# Antibody variants against a bacterial glutaredoxin domain-containing protein

Target, a glutaredoxin domain-containing protein from bacteria: MKHIIVYVKTGCPWCIGVTNLLKEKGVAHEERNVTQNKAFMDEMVQKSGQSKAPTLDIDGHILADSDKEQVAAYLGL

Starting antibody Fv, numbered sequentially along each chain: VH: QVQLVQSGAEVKKPGASVKVSCKAFGYTLGYQAIHWVRQAPGQGLEWVGWIIPGFGITNYAQKFQGRVTMTRDTSISTAYMELSRLRSDDTAVYYCARDNWLTYALEIWGQGTMVTVSS VL: DIQMTQSPSSVSASVGDRVTIACRASESVRHDLNWYQQRPGKAPQLLIYAIDFLQSGVPSRFSGSGSGTDFTLTINSLQPEDFATYYCQQDYELPLTFGGGTKLEIK

Folding the sequences together gives this model.
Amino acid sequence: MKHIIVYVKTGCPWCIGVTNLLKEKGVAHEERNVTQNKAFMDEMVQKSGQSKAPTLDIDGHILADSDKEQVAAYLGL
Amino acid sequence: QVQLVQSGAEVKKPGASVKVSCKAFGYTLGYQAIHWVRQAPGQGLEWVGWIIPGFGITNYAQKFQGRVTMTRDTSISTAYMELSRLRSDDTAVYYCARDNWLTYALEIWGQGTMVTVSS
Amino acid sequence: DIQMTQSPSSVSASVGDRVTIACRASESVRHDLNWYQQRPGKAPQLLIYAIDFLQSGVPSRFSGSGSGTDFTLTINSLQPEDFATYYCQQDYELPLTFGGGTKLEIK
Repeated sequence: MKHIIVYVKTGCPWCIGVTNLLKEKGVAHEERNVTQNKAFMDEMVQKSGQSKAPTLDIDGHILADSDKEQVAAYLGL
Repeated sequence: QVQLVQSGAEVKKPGASVKVSCKAFGYTLGYQAIHWVRQAPGQGLEWVGWIIPGFGITNYAQKFQGRVTMTRDTSISTAYMELSRLRSDDTAVYYCARDNWLTYALEIWGQGTMVTVSS
Repeated sequence: DIQMTQSPSSVSASVGDRVTIACRASESVRHDLNWYQQRPGKAPQLLIYAIDFLQSGVPSRFSGSGSGTDFTLTINSLQPEDFATYYCQQDYELPLTFGGGTKLEIK
């Protein structure tokens, strides 16, 4: 079972697309809202080298600045 | 009101370096990247690179890798772009621009700095 | 690098006309397509981001459409201030790349 963290920004349509995909496919994940939590924003930037969401940490593999199609492709969904 | 104000025009000889400043007003440099984009006379727009000021993290277009350095001094809300080993085809207006919160779309632009490289 | 191709390179039109400008990416940029306006002697200004999101302060006569590789900027009922050069730009992957521009001139 993969450990998945999804970093999201408030009002981000691509973030909603990714989290909806994961929920629809029954993939367990933790959402971290970087707009509301500076520590989560710092984590996302340090892991990805970017400041854009959504960014996923999938068992330590970083998918930065992604969308639902890229996430589905990576996870084989 | 957010504003980016750039340093004045520069005239340089080939082989020299130039450092352009970009001072931010109305917000604190942080997580939104400052991008640098240039435009040669009568030509289109060319992305040079960006810096995330809060972390000093940079990304440069491969064409400029090894000749460009982007830095910042957050204490004076200023980003910098230095371009070395100048040649005549580096003659351009250099813009700084801040991206928006959600994307890399460039929502706030400086007024531009003309850099002329001639012998 | 993703190449952005604009067409036409220039267009002549009259005040009140409807104009469309095309932008094509060399590979899919999904929704990551922006449009800028540049008046002579001025910095570019963001018009539209993410295909069809209108930047704050931009008149509603501007609209964007498309997906994947093919995108369009539409200007309804041209005004005198709309005569400028327009650039598309992808922000799907680095380096960020711009189209070659479309110059909109008064007829």

All structures here, and all verdicts on whether a mutation strengthens, weakens or maintains binding, are computed rather than measured.

## The light-chain loops

Light-chain A50, in CDR-L2, rests against target W14. What does A50->N do?

Result: Predicted binding is reduced, so alanine stays. Asparagine still meets W14, but the pose shifts: heavy-chain Y31 loses target M41, D42 and S51, while heavy-chain F55 picks up target N37, K38 and M41. A larger, polar side chain may fit poorly against the tryptophan ring.

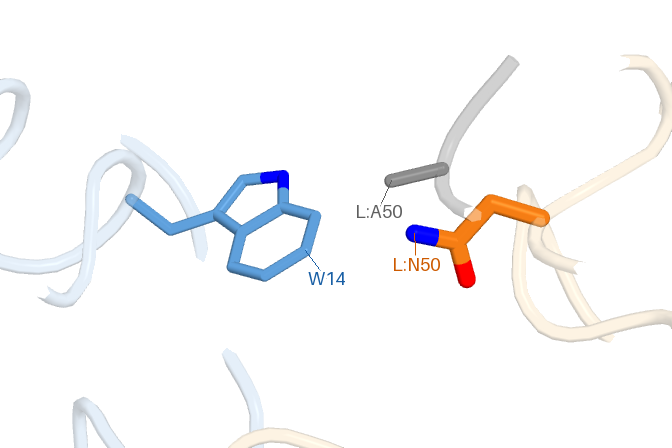
Light-chain A50->N beside target W14, with the old side chain gray, the new one orange and the target blue. Throughout, dashed lines are the polar contacts of just the one model drawn; the text follows the consensus of the predictions, so the two can differ.

Light-chain L96, in CDR-L3, has no lasting contact with the target. How does L96->F fare?

Result: It comes out ahead in the prediction and becomes the best design so far. Phenylalanine makes no lasting contact either, so contacts do not explain the gain.

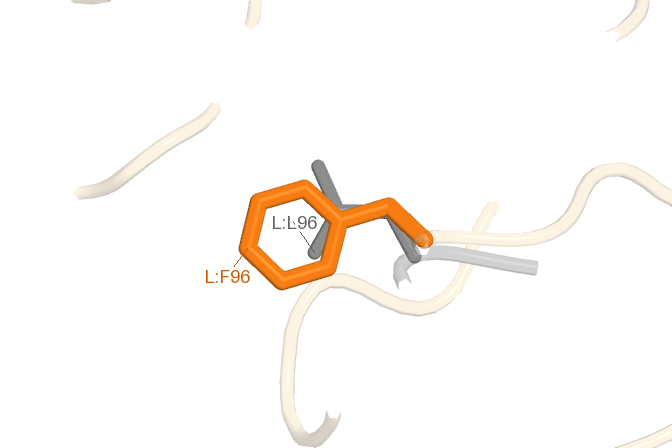
Light-chain L96->F, with no target residue near enough to draw.

## The heavy-chain loops

In CDR-H2, heavy-chain I52 touches target Q50, and heavy-chain F55 lies on the target helix at D42, V45 and Q46. What follows from I52->H + F55->K?

Result: Predicted affinity is far lower, and both mutations are dropped. The complex cannot be modelled reliably. Losing hydrophobic packing is a plausible cause, though this variant cannot apportion the blame.

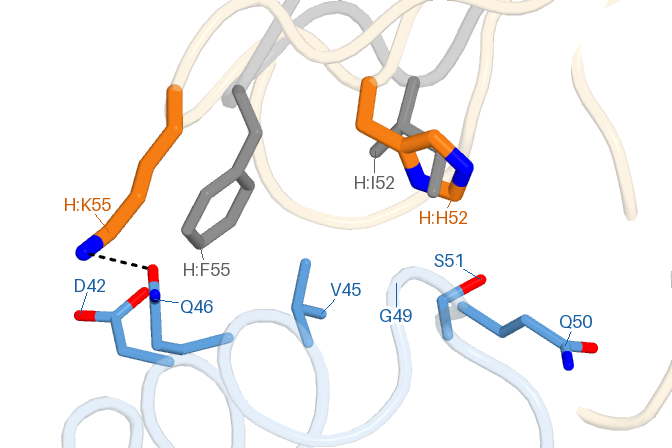
Heavy-chain I52->H + F55->K with target D42, V45, Q46 and Q50.

Heavy-chain L102, in CDR-H3, sits against target loop residues K9 and C12. What is the effect of L102->I?

Result: The predicted effect is negative, and leucine remains. Isoleucine keeps those contacts and adds target W14, so lost contacts are not the explanation. Branching nearer the backbone may strain the loop.

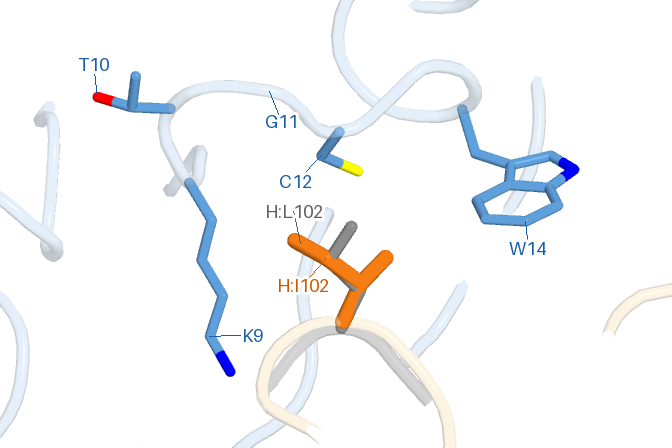
Heavy-chain L102->I with target K9, C12 and W14.

Heavy-chain Y31, in CDR-H1, hydrogen-bonds to target K38 and D42, leans on M41 and makes a backbone hydrogen bond with S51. What happens with Y31->H?

Result: The variant falls far behind in the prediction and is set aside. Histidine retains these contacts except the K38 bond, while heavy-chain I57 loses target G49. The shorter side chain may serve the same partners with poorer geometry.

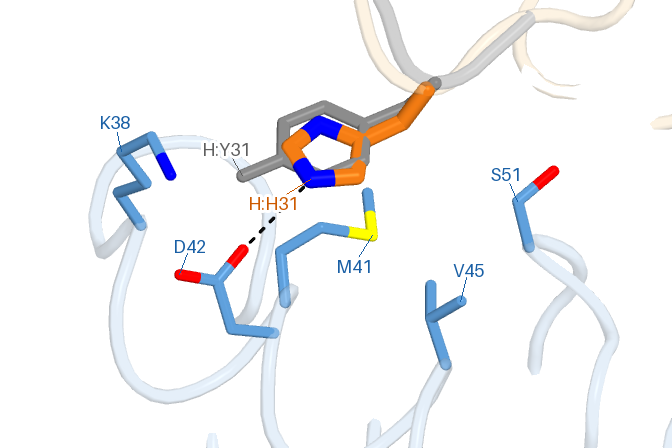
Heavy-chain Y31->H with target K38, M41, D42 and S51.

Heavy-chain T103 touches target W14 and forms a backbone hydrogen bond with target K52. How does T103->I compare?

Result: It is predicted to be very harmful, and threonine is kept. No dependable binding arrangement emerges. There may be too little room beside W14 for isoleucine, or the threonine hydroxyl may help shape CDR-H3.

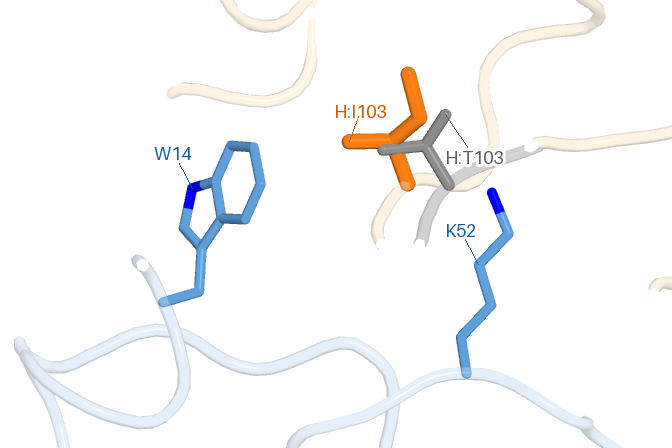
Heavy-chain T103->I with target W14 and K52.

Heavy-chain I52 lies against target Q50. What does I52->T do on its own?

Result: Predicted binding is sharply reduced, so isoleucine stays. The model settles on no convincing complex. Together with the earlier histidine variant, this suggests a need for hydrophobic bulk here.

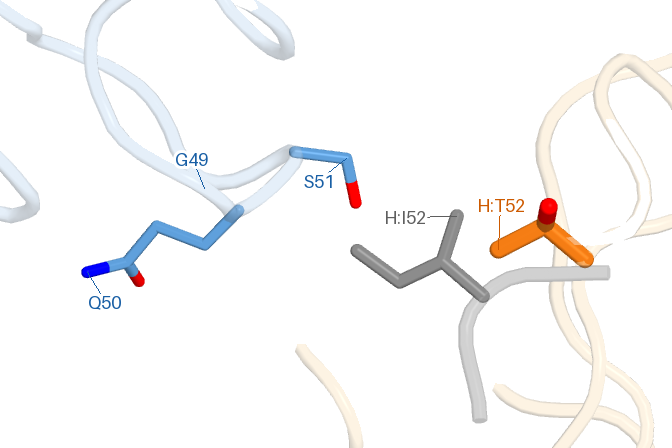
Heavy-chain I52->T with target G49, Q50 and S51.

Heavy-chain W50, in CDR-H2, only grazes target G49. What comes of W50->K?

Result: The mutation is predicted to be harmless, but is not adopted. Lysine forms no persistent target contact, so the tryptophan's glancing touch probably contributes little.

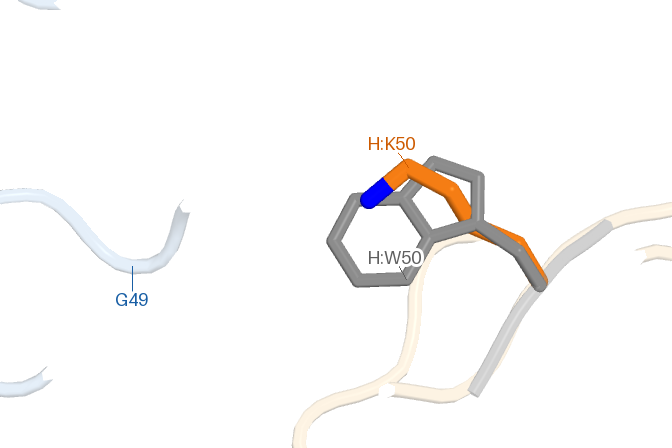
Heavy-chain W50->K near target G49.

Heavy-chain Y31 engages target K38, M41, D42 and S51. What happens when Y31->F removes its hydroxyl?

Result: Predicted affinity is much lower, and tyrosine remains. The antibody cannot be placed on the target with confidence. Since histidine also does poorly, the site appears to need both the ring and the hydrogen-bonding hydroxyl at its tip.

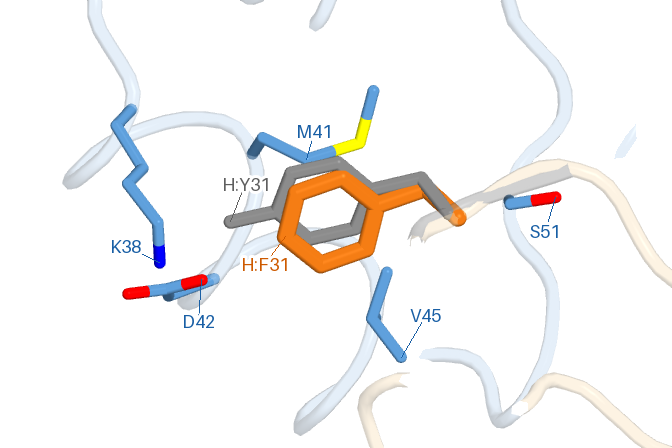
Heavy-chain Y31->F with target K38, M41, D42 and S51.

## Around target D42 and K9

Neither heavy-chain G54, in CDR-H2, nor light-chain Q55, in CDR-L2, consistently touches the target. How does heavy-chain G54->K + light-chain Q55->D fare?

Result: Predicted binding is improved, and both mutations join the best design so far. The lysine forms a salt bridge with target D42, while the new aspartate remains out of steady contact. The bridge is a plausible reason, but neither mutation is tested alone.

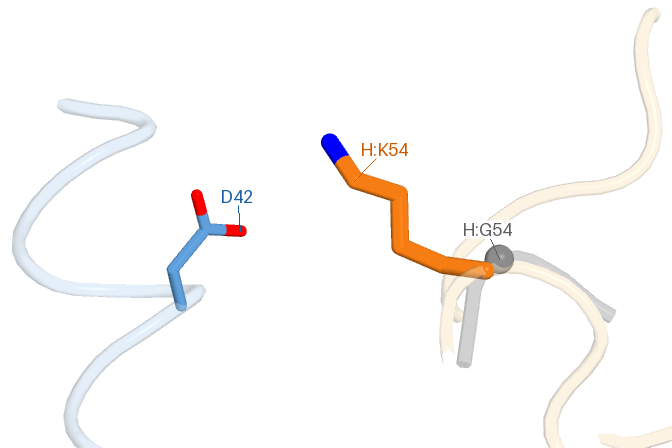
Heavy-chain G54->K with target D42.

Heavy-chain W101, in CDR-H3, presses against target K9 and M41 and makes a backbone hydrogen bond with K9. What does W101->Q change?

Result: This variant comes out behind in the prediction and is discarded. Glutamine preserves only the backbone bond. Heavy-chain K54 also loses its bridge to target D42, and light-chain F53 leaves target P13. The broad indole ring probably helps seat the whole antibody.

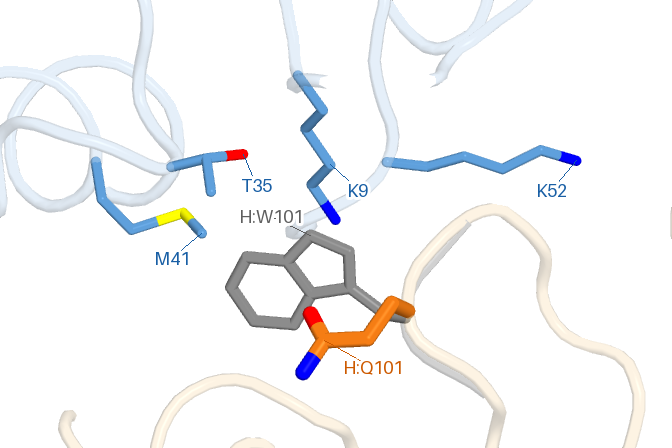
Heavy-chain W101->Q with target K9, T35, M41 and K52.

## Around target D65 and Q70

Light-chain D32, in CDR-L1, has no stable partner on the target. What is the effect of reversing its charge with D32->K?

Result: The predicted effect is positive, and the mutation is carried forward. Lysine forms a salt bridge with target D65 and hydrogen-bonds to its backbone. The gain could come from these bonds or from removing a negative charge near an acidic patch.

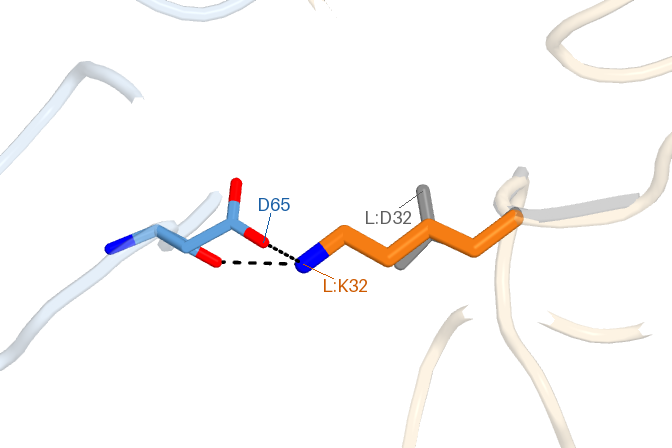
Light-chain D32->K with target D65.

Heavy-chain Y104, in CDR-H3, hydrogen-bonds to target Q50 and lies along target K52. How does Y104->R compare?

Result: Predicted binding is essentially unchanged, so tyrosine stays. Arginine holds both contacts and adds packing and a salt bridge with target D65. Heavy-chain W50 now touches target Q50, and heavy-chain W101 gains a backbone hydrogen bond with target K52. The cost of desolvating and immobilizing arginine may cancel these additions.

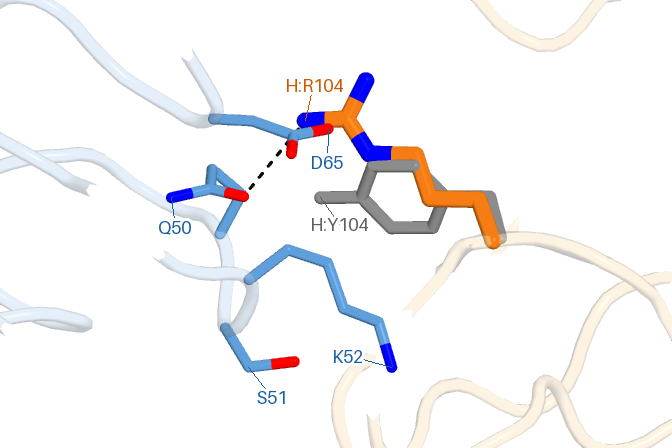
Heavy-chain Y104->R with target Q50, K52 and D65.

Light-chain K32 engages both the side chain and the backbone of target D65. What follows from K32->H?

Result: The variant is about level in the prediction, and lysine is retained. Histidine only brushes D65, while light-chain Y92 gains a hydrogen bond to target Q70. That bond may compensate, or the earlier gain may owe more to removing aspartate than to forming a salt bridge.

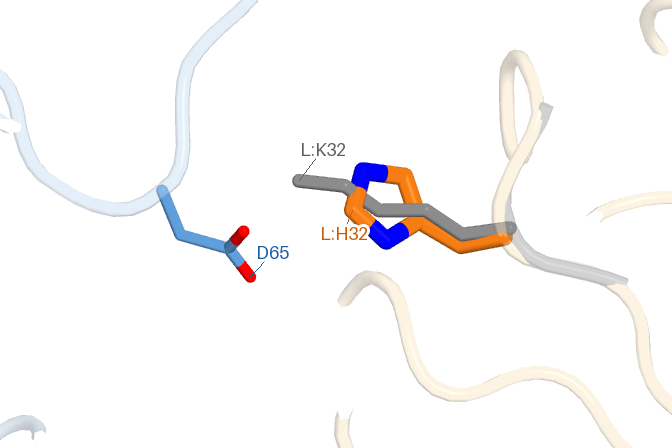
Light-chain K32->H with target D65.

Light-chain Y92, in CDR-L3, makes only marginal contact with target Q70 in the best design so far. What does Y92->N do?

Result: The predicted effect is neutral, and the mutation is left out. Asparagine has no regular target contact. Light-chain R30 gains hydrogen bonds to target Q70 and the D65 backbone, while light-chain K32 loses its bond to that backbone, perhaps an even trade.

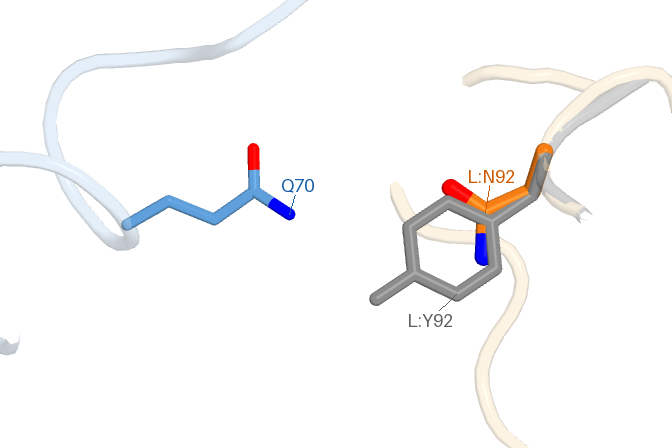
Light-chain Y92->N near target Q70.

## CDR-H2 and CDR-L2

Heavy-chain F55 covers target D42, V45 and Q46, while light-chain D55 has no sustained target contact. What happens with heavy-chain F55->Y + light-chain D55->E?

Result: Predicted affinity is about the same, and neither mutation is kept. Tyrosine still covers D42 and V45 and adds a hydrogen bond to D42, but gives up Q46. Glutamate finds no steady partner. Heavy-chain Y31 loses its bond to target D42, heavy-chain I57 leaves target G49, and heavy-chain W101 reaches target T35. The gains and losses seem to balance.

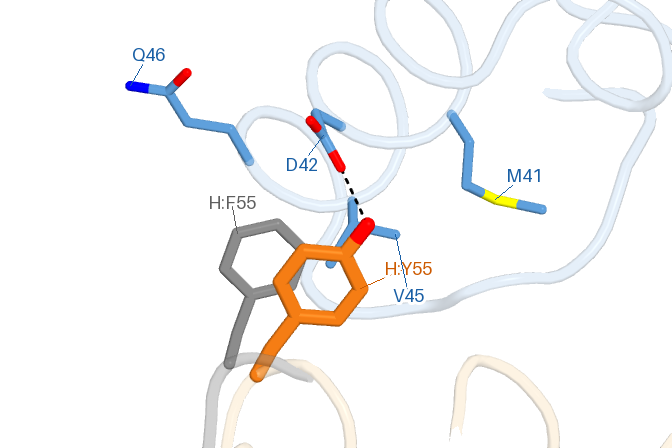
Heavy-chain F55->Y with target M41, D42, V45 and Q46.

## The whole interface

The best design overall carries heavy-chain G54->K and light-chain D32->K + Q55->D + L96->F. It comes out far ahead of the start in the prediction, with a confidently modelled interface.

Its sequence: VH: QVQLVQSGAEVKKPGASVKVSCKAFGYTLGYQAIHWVRQAPGQGLEWVGWIIPKFGITNYAQKFQGRVTMTRDTSISTAYMELSRLRSDDTAVYYCARDNWLTYALEIWGQGTMVTVSS VL: DIQMTQSPSSVSASVGDRVTIACRASESVRHKLNWYQQRPGKAPQLLIYAIDFLDSGVPSRFSGSGSGTDFTLTINSLQPEDFATYYCQQDYELPFTFGGGTKLEIK

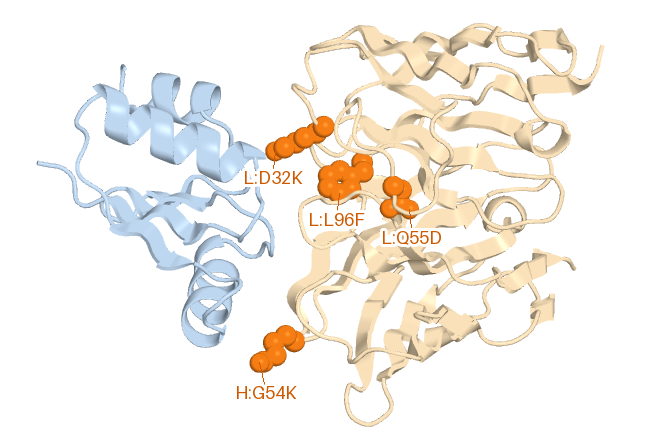
The final complex, with the target pale blue, the antibody pale orange and side chains that differ from the start as orange spheres.

The predictions favor an interface carried mainly by the heavy chain. Along the target helix bearing M41 and D42, they prefer tyrosine at heavy-chain 31 and accept phenylalanine or tyrosine at heavy-chain 55. Against the target loops, they favor hydrophobic heavy-chain I52, W101 and L102. Beside target W14, they favor small side chains: heavy-chain T103 and light-chain A50.

Near the target's acidic residues, the predictions favor lysine or histidine over aspartate at light-chain 32, and possibly lysine at heavy-chain 54. Phenylalanine at light-chain 96 is predicted to help without steady target contact. The predictions argue against crowding target W14, making the hydrophobic contacts polar, removing the heavy-chain Y31 hydroxyl, or assuming that extra contacts always raise predicted affinity.